Side-chain changes in a nanobody designed against mL53

The target was the large ribosomal subunit protein mL53 from Unionidae, possibly a single domain of it.

Target sequence: MSLKIKQAIGTLLQTFHLRAIKNFKFSFDPYGNNTRSVRDMVFHMHSPRILQTNQNCSMKVNVMSDKSEPRIDITFVDGHKVLFKTENLTTLDILQRLKTFNAEKDPKKDENAAEAVAATKKGKIARKK

Starting nanobody (VHH): EVQLVESGGGLVQAGGSLRLSCAASGRTFSILDVGWFRQAPGKERTFVARIDLNEDSTYYADSVKGRFTISRDNAKNTVYLQMNSLKPEDTAIYYCAAAEIDRYGRISVYWGQGTQVTVSS

In silico complex, binder last:
């Protein structure tokens, strides 16, 4: 694991929040292969710092016994559902994609909107107006 | 750390029954799942049955559904595999395994030493 990748993960985790997320469901066979990224995500999302960002977010670890493909099911507070099929996704891949969803769906989005409008054209934000 | 000890294996005639036990010690409050796996000579270890200790949900390989029942006794930190209507193809070393999550969210897997089940025709 390169130092750059570890630092990128650390940077993403420092600002990671659960404010837009209603629940996580982590499903994998811990006795099988290709579970490194889902196990890492279980570990990172259970950190006390991240859990404090939304105490209403439920976390469920579903231990599968059939060597089925590891996955993460996420329900956002707006009802949108996302599935990560994590077999071929790294921890960094998953965190980067979650950061995008979190930014779009953050209930505190208005507090951050001035930065987004000033810095770049955000098609999603601009089009809704 | 979790330690697992299997017992209850032996020799039985086809159509007979055995009850396997998996006794757990150590950090048993952090165990999410206990499973039974089996390995016939020259073959891969394969899934047999699993119990999710948070929801008491049970899961079985198709080859054992209706014949095997997994259950637990929380007071004894023990998981059982009741094996009925045994067939010669059930002959294998049976392993108990447990998945735990620690206070930091780390998932670890522990295996027992195995117990031999031999089903004669």
């Amino acid at each position: 694991m390169s130092l750059k990748i570890k630092q990128a993960i650390g940077t993403l985790l420092q600002t990671f929040h659960l404010r837009a997320i209603k629940n996580f469901k982590f499903s994998f066979d811990p006795y099988g292969n290709n579970t490194r990224s889902v196990r890492d995500m279980v570990f990172h999302m259970h950190s006390p710092r991240i859990l404090q960002t939304n105490q209403n977010c439920s976390m469920k670890v579903n231990v599968m016994s059939d060597k089925s493909e590891p996955r993460i099911d996420i329900t956002f507070v707006d009802g949108h559902k996302v599935l990560f099929k994590t077999e071929n996704l790294t921890t960094l891949d998953i965190l980067q994609r979650l950061k995008t969803f979190n930014a779009e769906k953050d209930p505190k989005k208005d507090e951050n909107a001035a930065e987004a409008v000033a810095a770049t054209k955000k098609g999603k934000i601009a089009r809704k107006k | 750390e979790v330690q697992l000890v299997e017992s209850g294996g032996g020799l039985v005639q086809a159509g007979g029954s055995l009850r396997l036990s998996c006794a757990a010690s150590g950090r048993t409050f952090s165990i999410l799942d206990v499973g039974w796996f089996r390995q016939a000579p020259g073959k891969e270890r394969t899934f047999v049955a699993r119990i999710d200790l948070n929801e008491d949900s049970t899961y079985y390989a198709d080859s054992v559904k209706g014949r095997f029942t997994i259950s637990r006794d929380n007071a004894k930190n023990t998981v059982y595999l009741q094996m009925n209507s045994l067939k010669p193809e059930d002959t294998a070393i049976y392993y108990c395994a447990a998945a735990e999550i620690d206070r930091y969210g780390r998932i670890s897997v522990y295996w027992g030493q195995g117990t031999q089940v031999t089903v004669s025709s």

The target site comprised helical residues R39, V42, F43 and H46, strand residues F28, V61 and V63, and loop residues P30, Y31, M64, S65 and D66. Numbering is sequential along each chain, not by an antibody scheme. All structures and binding effects are model predictions, and experiments might show otherwise.

Each variant was made from, and compared with, the best design so far, called the incumbent. Changed residues always belong to the binder. Because changes came in pairs, their individual roles could only be inferred.

1. A99D+Y104R changed two CDR3 residues. A99 packed on target P30 and hydrogen-bonded through its backbone to target Y31, while Y104 lay against target F43. The result was a large predicted loss, with no reliable binding pose. Both changes brought charge to largely nonpolar contacts, where shedding water is costly.

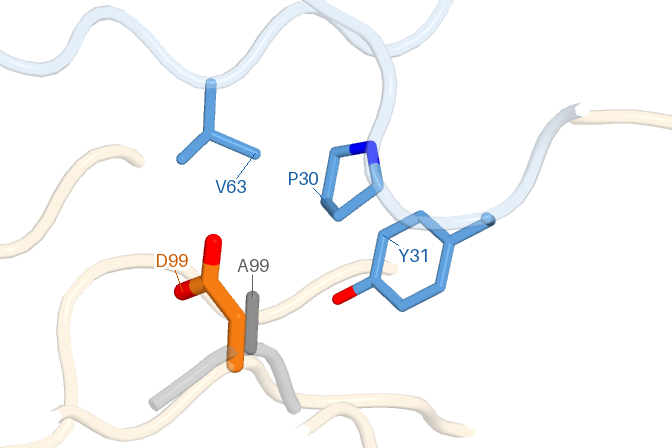
A99D overlaid on the incumbent's pose near target P30, Y31 and V63, with the old side chain gray, the new one orange and target residues blue. The close-ups each come from a single predicted structure, whose polar contacts are dashed; the text follows the consensus of the predictions, so the two can differ.

2. G105R+R106Q altered neighbors in CDR3. G105 grazed target V42, F43 and H46, and R106 rested on target F43. Predicted binding was sharply reduced, and the complex became uncertain. Arginine may not have fitted where glycine approached the helix, and glutamine offers less surface to an aromatic ring than arginine does.

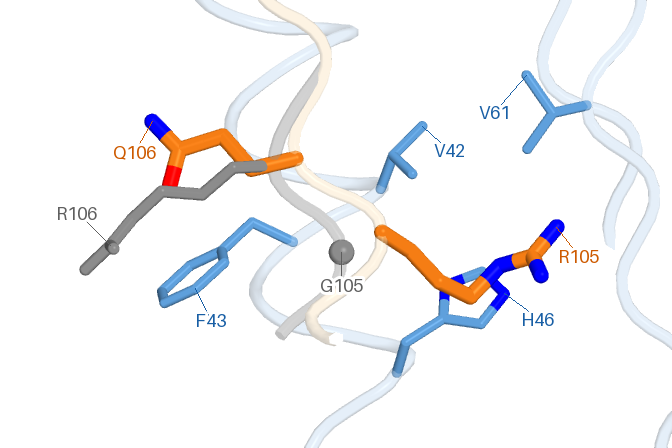
G105R+R106Q with target V42, F43, H46 and V61.

3. G35Y+R106Y replaced a CDR1 glycine that brushed target Y31 and the CDR3 arginine on target F43. A large predicted loss followed, and the binder could not be placed reliably. Tyrosine at 35 may have crowded target Y31, although the removal of R106, shared with variant 2, could also have been responsible.

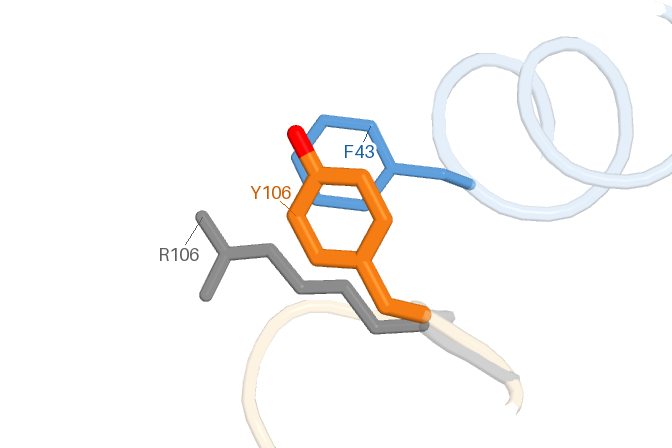
R106Y overlaid on the incumbent's pose beside target F43.

4. L32V+Y104L shrank the CDR1 leucine touching target V63 and removed the CDR3 ring touching target F43. Predicted binding was greatly reduced, with no dependable pose. Both replacements were hydrophobic, suggesting that reach or shape mattered as well as nonpolar character.

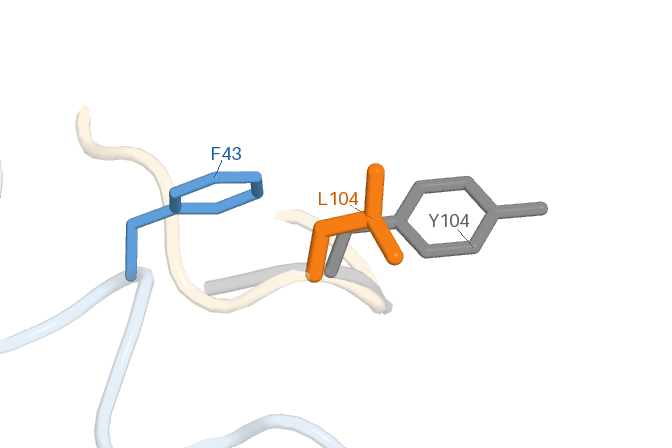
Y104L overlaid on the incumbent's pose beside target F43.

5. L32F+I101R changed the residues covering the target's strand valines: L32 of CDR1 on V63 and I101 of CDR3 on V61. This produced a large predicted loss and left the binding mode unresolved. Arginine probably suited a valine surface poorly, and phenylalanine may have been too bulky.

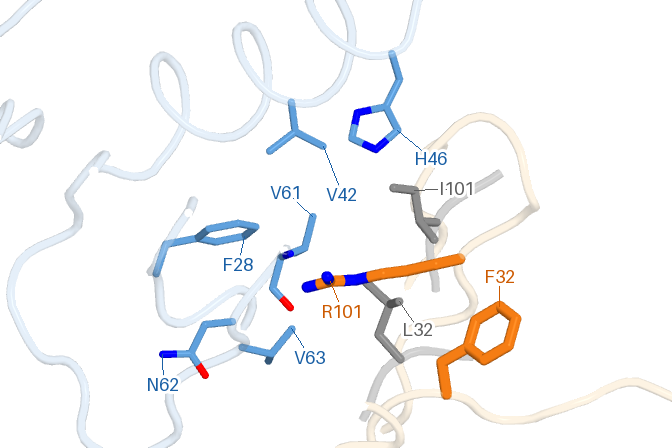
L32F+I101R overlaid on the incumbent's pose, with target residues including F28, V42, V61 and V63.

6. R50Q+Y104S replaced CDR2 residue R50, which hydrogen-bonded to the target M64 backbone and touched target S65, along with Y104, the CDR3 contact to target F43. Predicted binding was much reduced, and no clear pose emerged. Both side chains became shorter and may have fallen short of their partners.

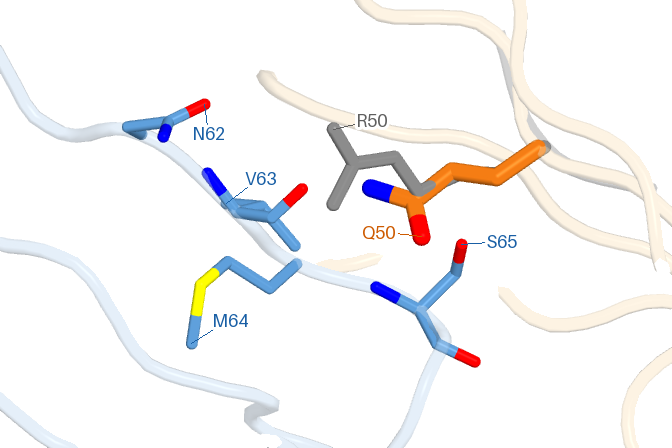
R50Q overlaid on the incumbent's pose near target N62, V63, M64 and S65.

7. D33K+E55P removed two acidic residues. D33 in CDR1 hydrogen-bonded to target Y31 and packed on target V63, and E55 in CDR2 formed a salt bridge with target K60. The predicted loss was large, with the binder's placement uncertain. Lysine cannot accept hydrogen bonds as aspartate does, and proline may have distorted CDR2.

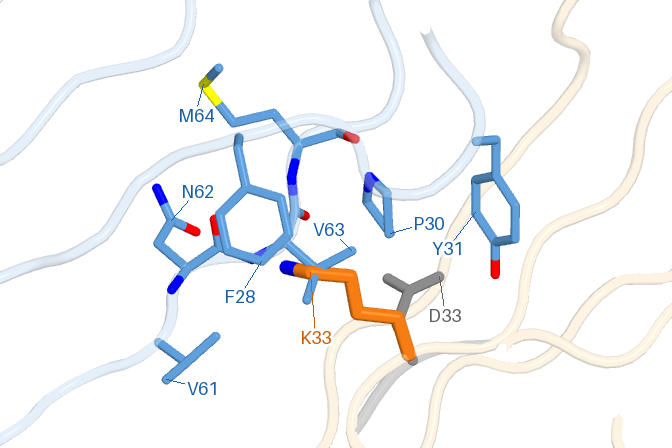
D33K overlaid on the incumbent's pose, with target residues including P30, Y31 and V63.

8. R50E+I107S reversed the charge of the CDR2 residue contacting target M64 and S65, and shortened the CDR3 isoleucine lying on target F28 and R39. Predicted binding was heavily reduced, without a credible pose. Serine would give up most of that nonpolar packing, and glutamate cannot donate a side-chain hydrogen bond to a backbone carbonyl.

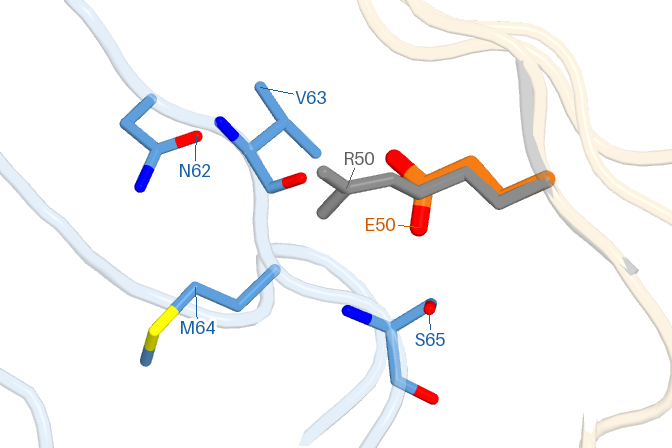
R50E overlaid on the incumbent's pose near target N62, V63, M64 and S65.

9. L32F+Y59F enlarged the CDR1 contact to target V63 and took the hydroxyl from a CDR2 tyrosine that only skimmed target S65. The pair gave a large predicted loss and no settled complex. Since Y59 was peripheral and variant 5 also contained L32F, crowding at position 32 was the likelier explanation.

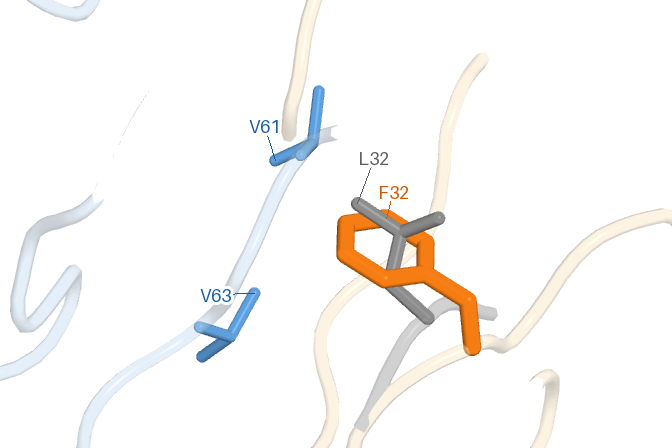
L32F overlaid on the incumbent's pose near target V61 and V63.

10. L32I+E55D reshaped the CDR1 residue on target V63 and shortened the CDR2 residue paired with target K60. Predicted binding was improved, and this variant became the incumbent. I32 still packed on target V63, but D55 made no lasting target contact. Binder R50 also lost its contacts with target M64 and S65, and binder A97 lost its backbone hydrogen bond to target Y31. These contacts did not explain the gain, but they suggested that the salt bridge and the R50 hydrogen bond were dispensable.

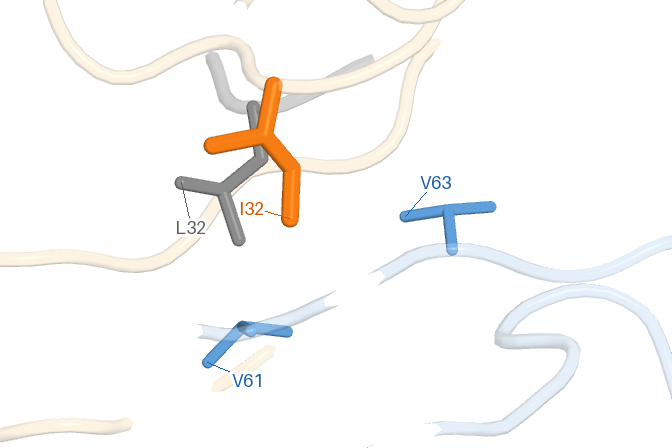
L32I with target V61 and V63.

11. D52W+R103L placed hydrophobic side chains at a CDR2 and a CDR3 position, neither of which had consistently touched the target. Predicted binding was strongly reduced, and the pose became unreliable. No lost contact accounted for this, though tryptophan's bulk or altered loop conformations may have contributed.

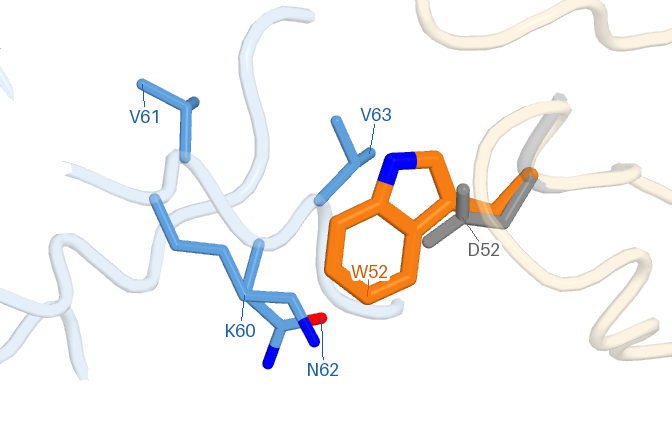
D52W overlaid on the incumbent's pose near target K60, V61, N62 and V63.

12. F29S+Y104F changed a CDR1 residue with no persistent target contact and the CDR3 tyrosine, which in the incumbent only grazed target F43 and H46. A predicted gain made this the new incumbent. S29 stayed off the target and F104 made the same marginal contacts, leaving the gain unexplained. Unlike the earlier arginine, leucine and serine at 104, phenylalanine retained a ring, which may have supported the loop's shape.

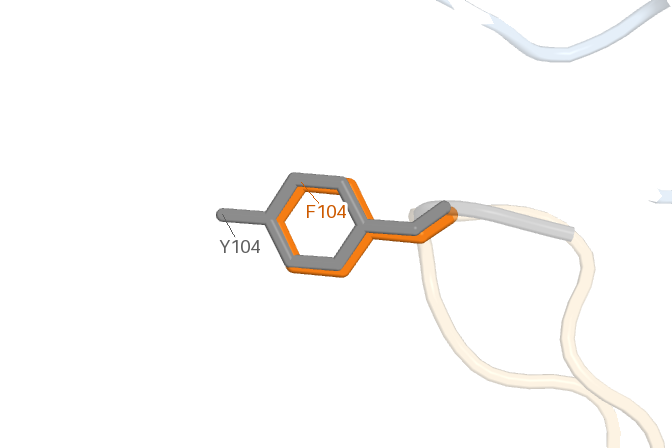
Close-up of Y104F, with no target residue near enough to be drawn.

13. I101V+V109I trimmed the CDR3 residue on target V61 and enlarged the one on target P30 and Y31. The outcome was a large predicted loss, with no well-defined pose. Each side chain differed by just one carbon, so at least one position appeared sensitive to size: valine may have left a gap, or isoleucine may have been cramped.

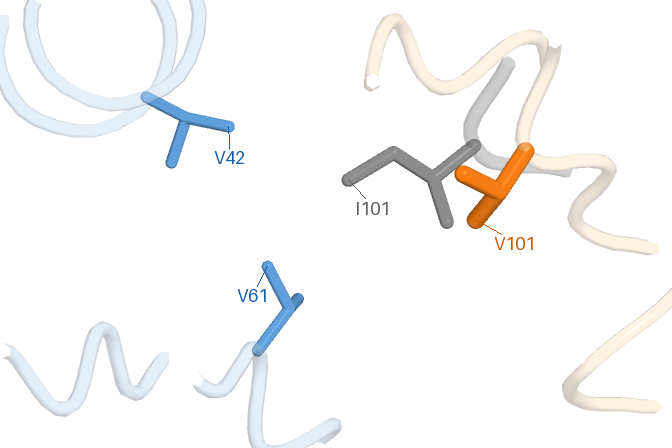
I101V overlaid on the incumbent's pose near target V42 and V61.

14. L53G+I101L removed a CDR2 side chain that lacked stable target contact and moved the branch point of the CDR3 residue on target V61. Predicted binding was improved, and both changes were carried forward. L101 still packed on target V61, while G53 remained uninvolved. Leucine kept the nonpolar bulk that valine had reduced and avoided arginine's charge. It may have fitted better, though a more flexible CDR2 could equally have helped.

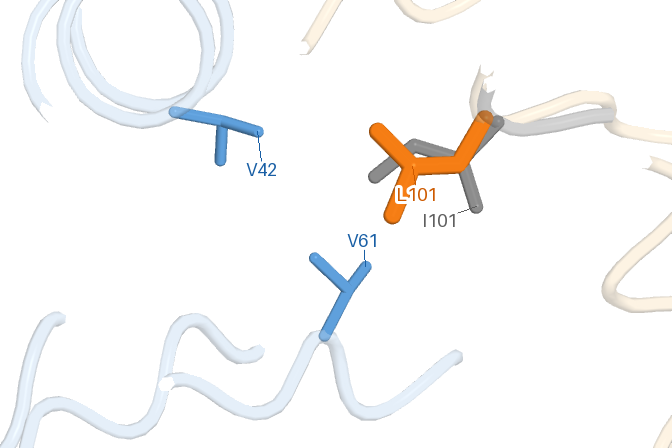
I101L with target V42 and V61.

15. G105Y+V109Y introduced two rings into CDR3. In the incumbent, G105 formed a backbone-to-backbone hydrogen bond with target F43, and V109 packed on target P30 and Y31. The predicted loss was large, and no trustworthy pose remained. Each position had now been enlarged in two variants with reduced predicted binding, consistent with limited room at either.

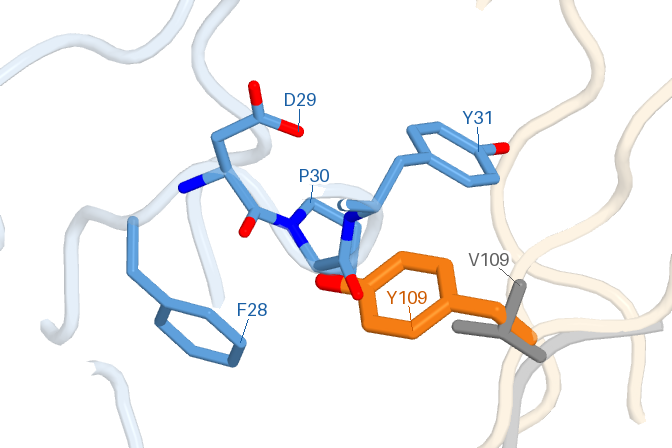
V109Y overlaid on the incumbent's pose near target F28, D29, P30 and Y31.

The best design was variant 14, carrying F29S+L32I+L53G+E55D+I101L+Y104F. It showed a large predicted gain over the start, with a moderately confident interface.

Final sequence: EVQLVESGGGLVQAGGSLRLSCAASGRTSSIIDVGWFRQAPGKERTFVARIDGNDDSTYYADSVKGRFTISRDNAKNTVYLQMNSLKPEDTAIYYCAAAELDRFGRISVYWGQGTQVTVSS

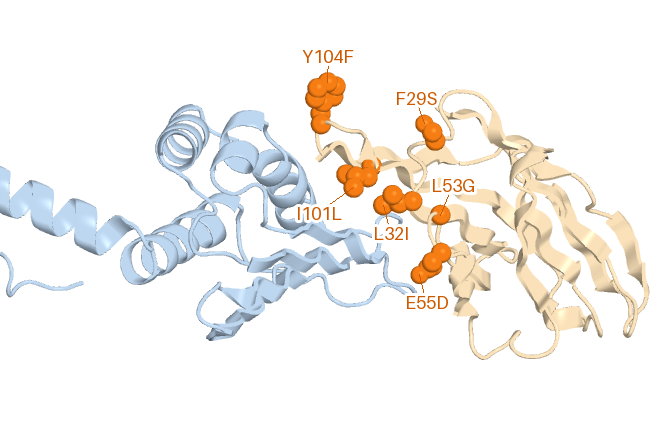
The final complex, with the target pale blue, the binder pale orange and side chains differing from the start as orange spheres.

Overall, the predictions favored close, mostly nonpolar packing. Target Y31 was the hub, surrounded by binder D33, A97, A99, V109 and framework residues F37 and W111, and hydrogen-bonded to D33 and the A99 backbone. Binder A99 and V109 also covered target P30. The target's strands favored medium aliphatic side chains: I32 on V63, L101 on V61, and I107 on F28 and the nearby helical R39. At target F43, the preferred arrangement was glycine at binder 105 for backbone approach, arginine at 106 for packing and an aromatic ring at 104. Binder R50 packed on target V63, and binder F47 on target D66.

With the caveat that no change was tested alone, the predictions argued against added bulk at binder 32, 35, 52, 105 and 109, shorter side chains at 32, 50, 101 and 107, new charge at 99, 101 and 104, and charge reversal at 33 or 50.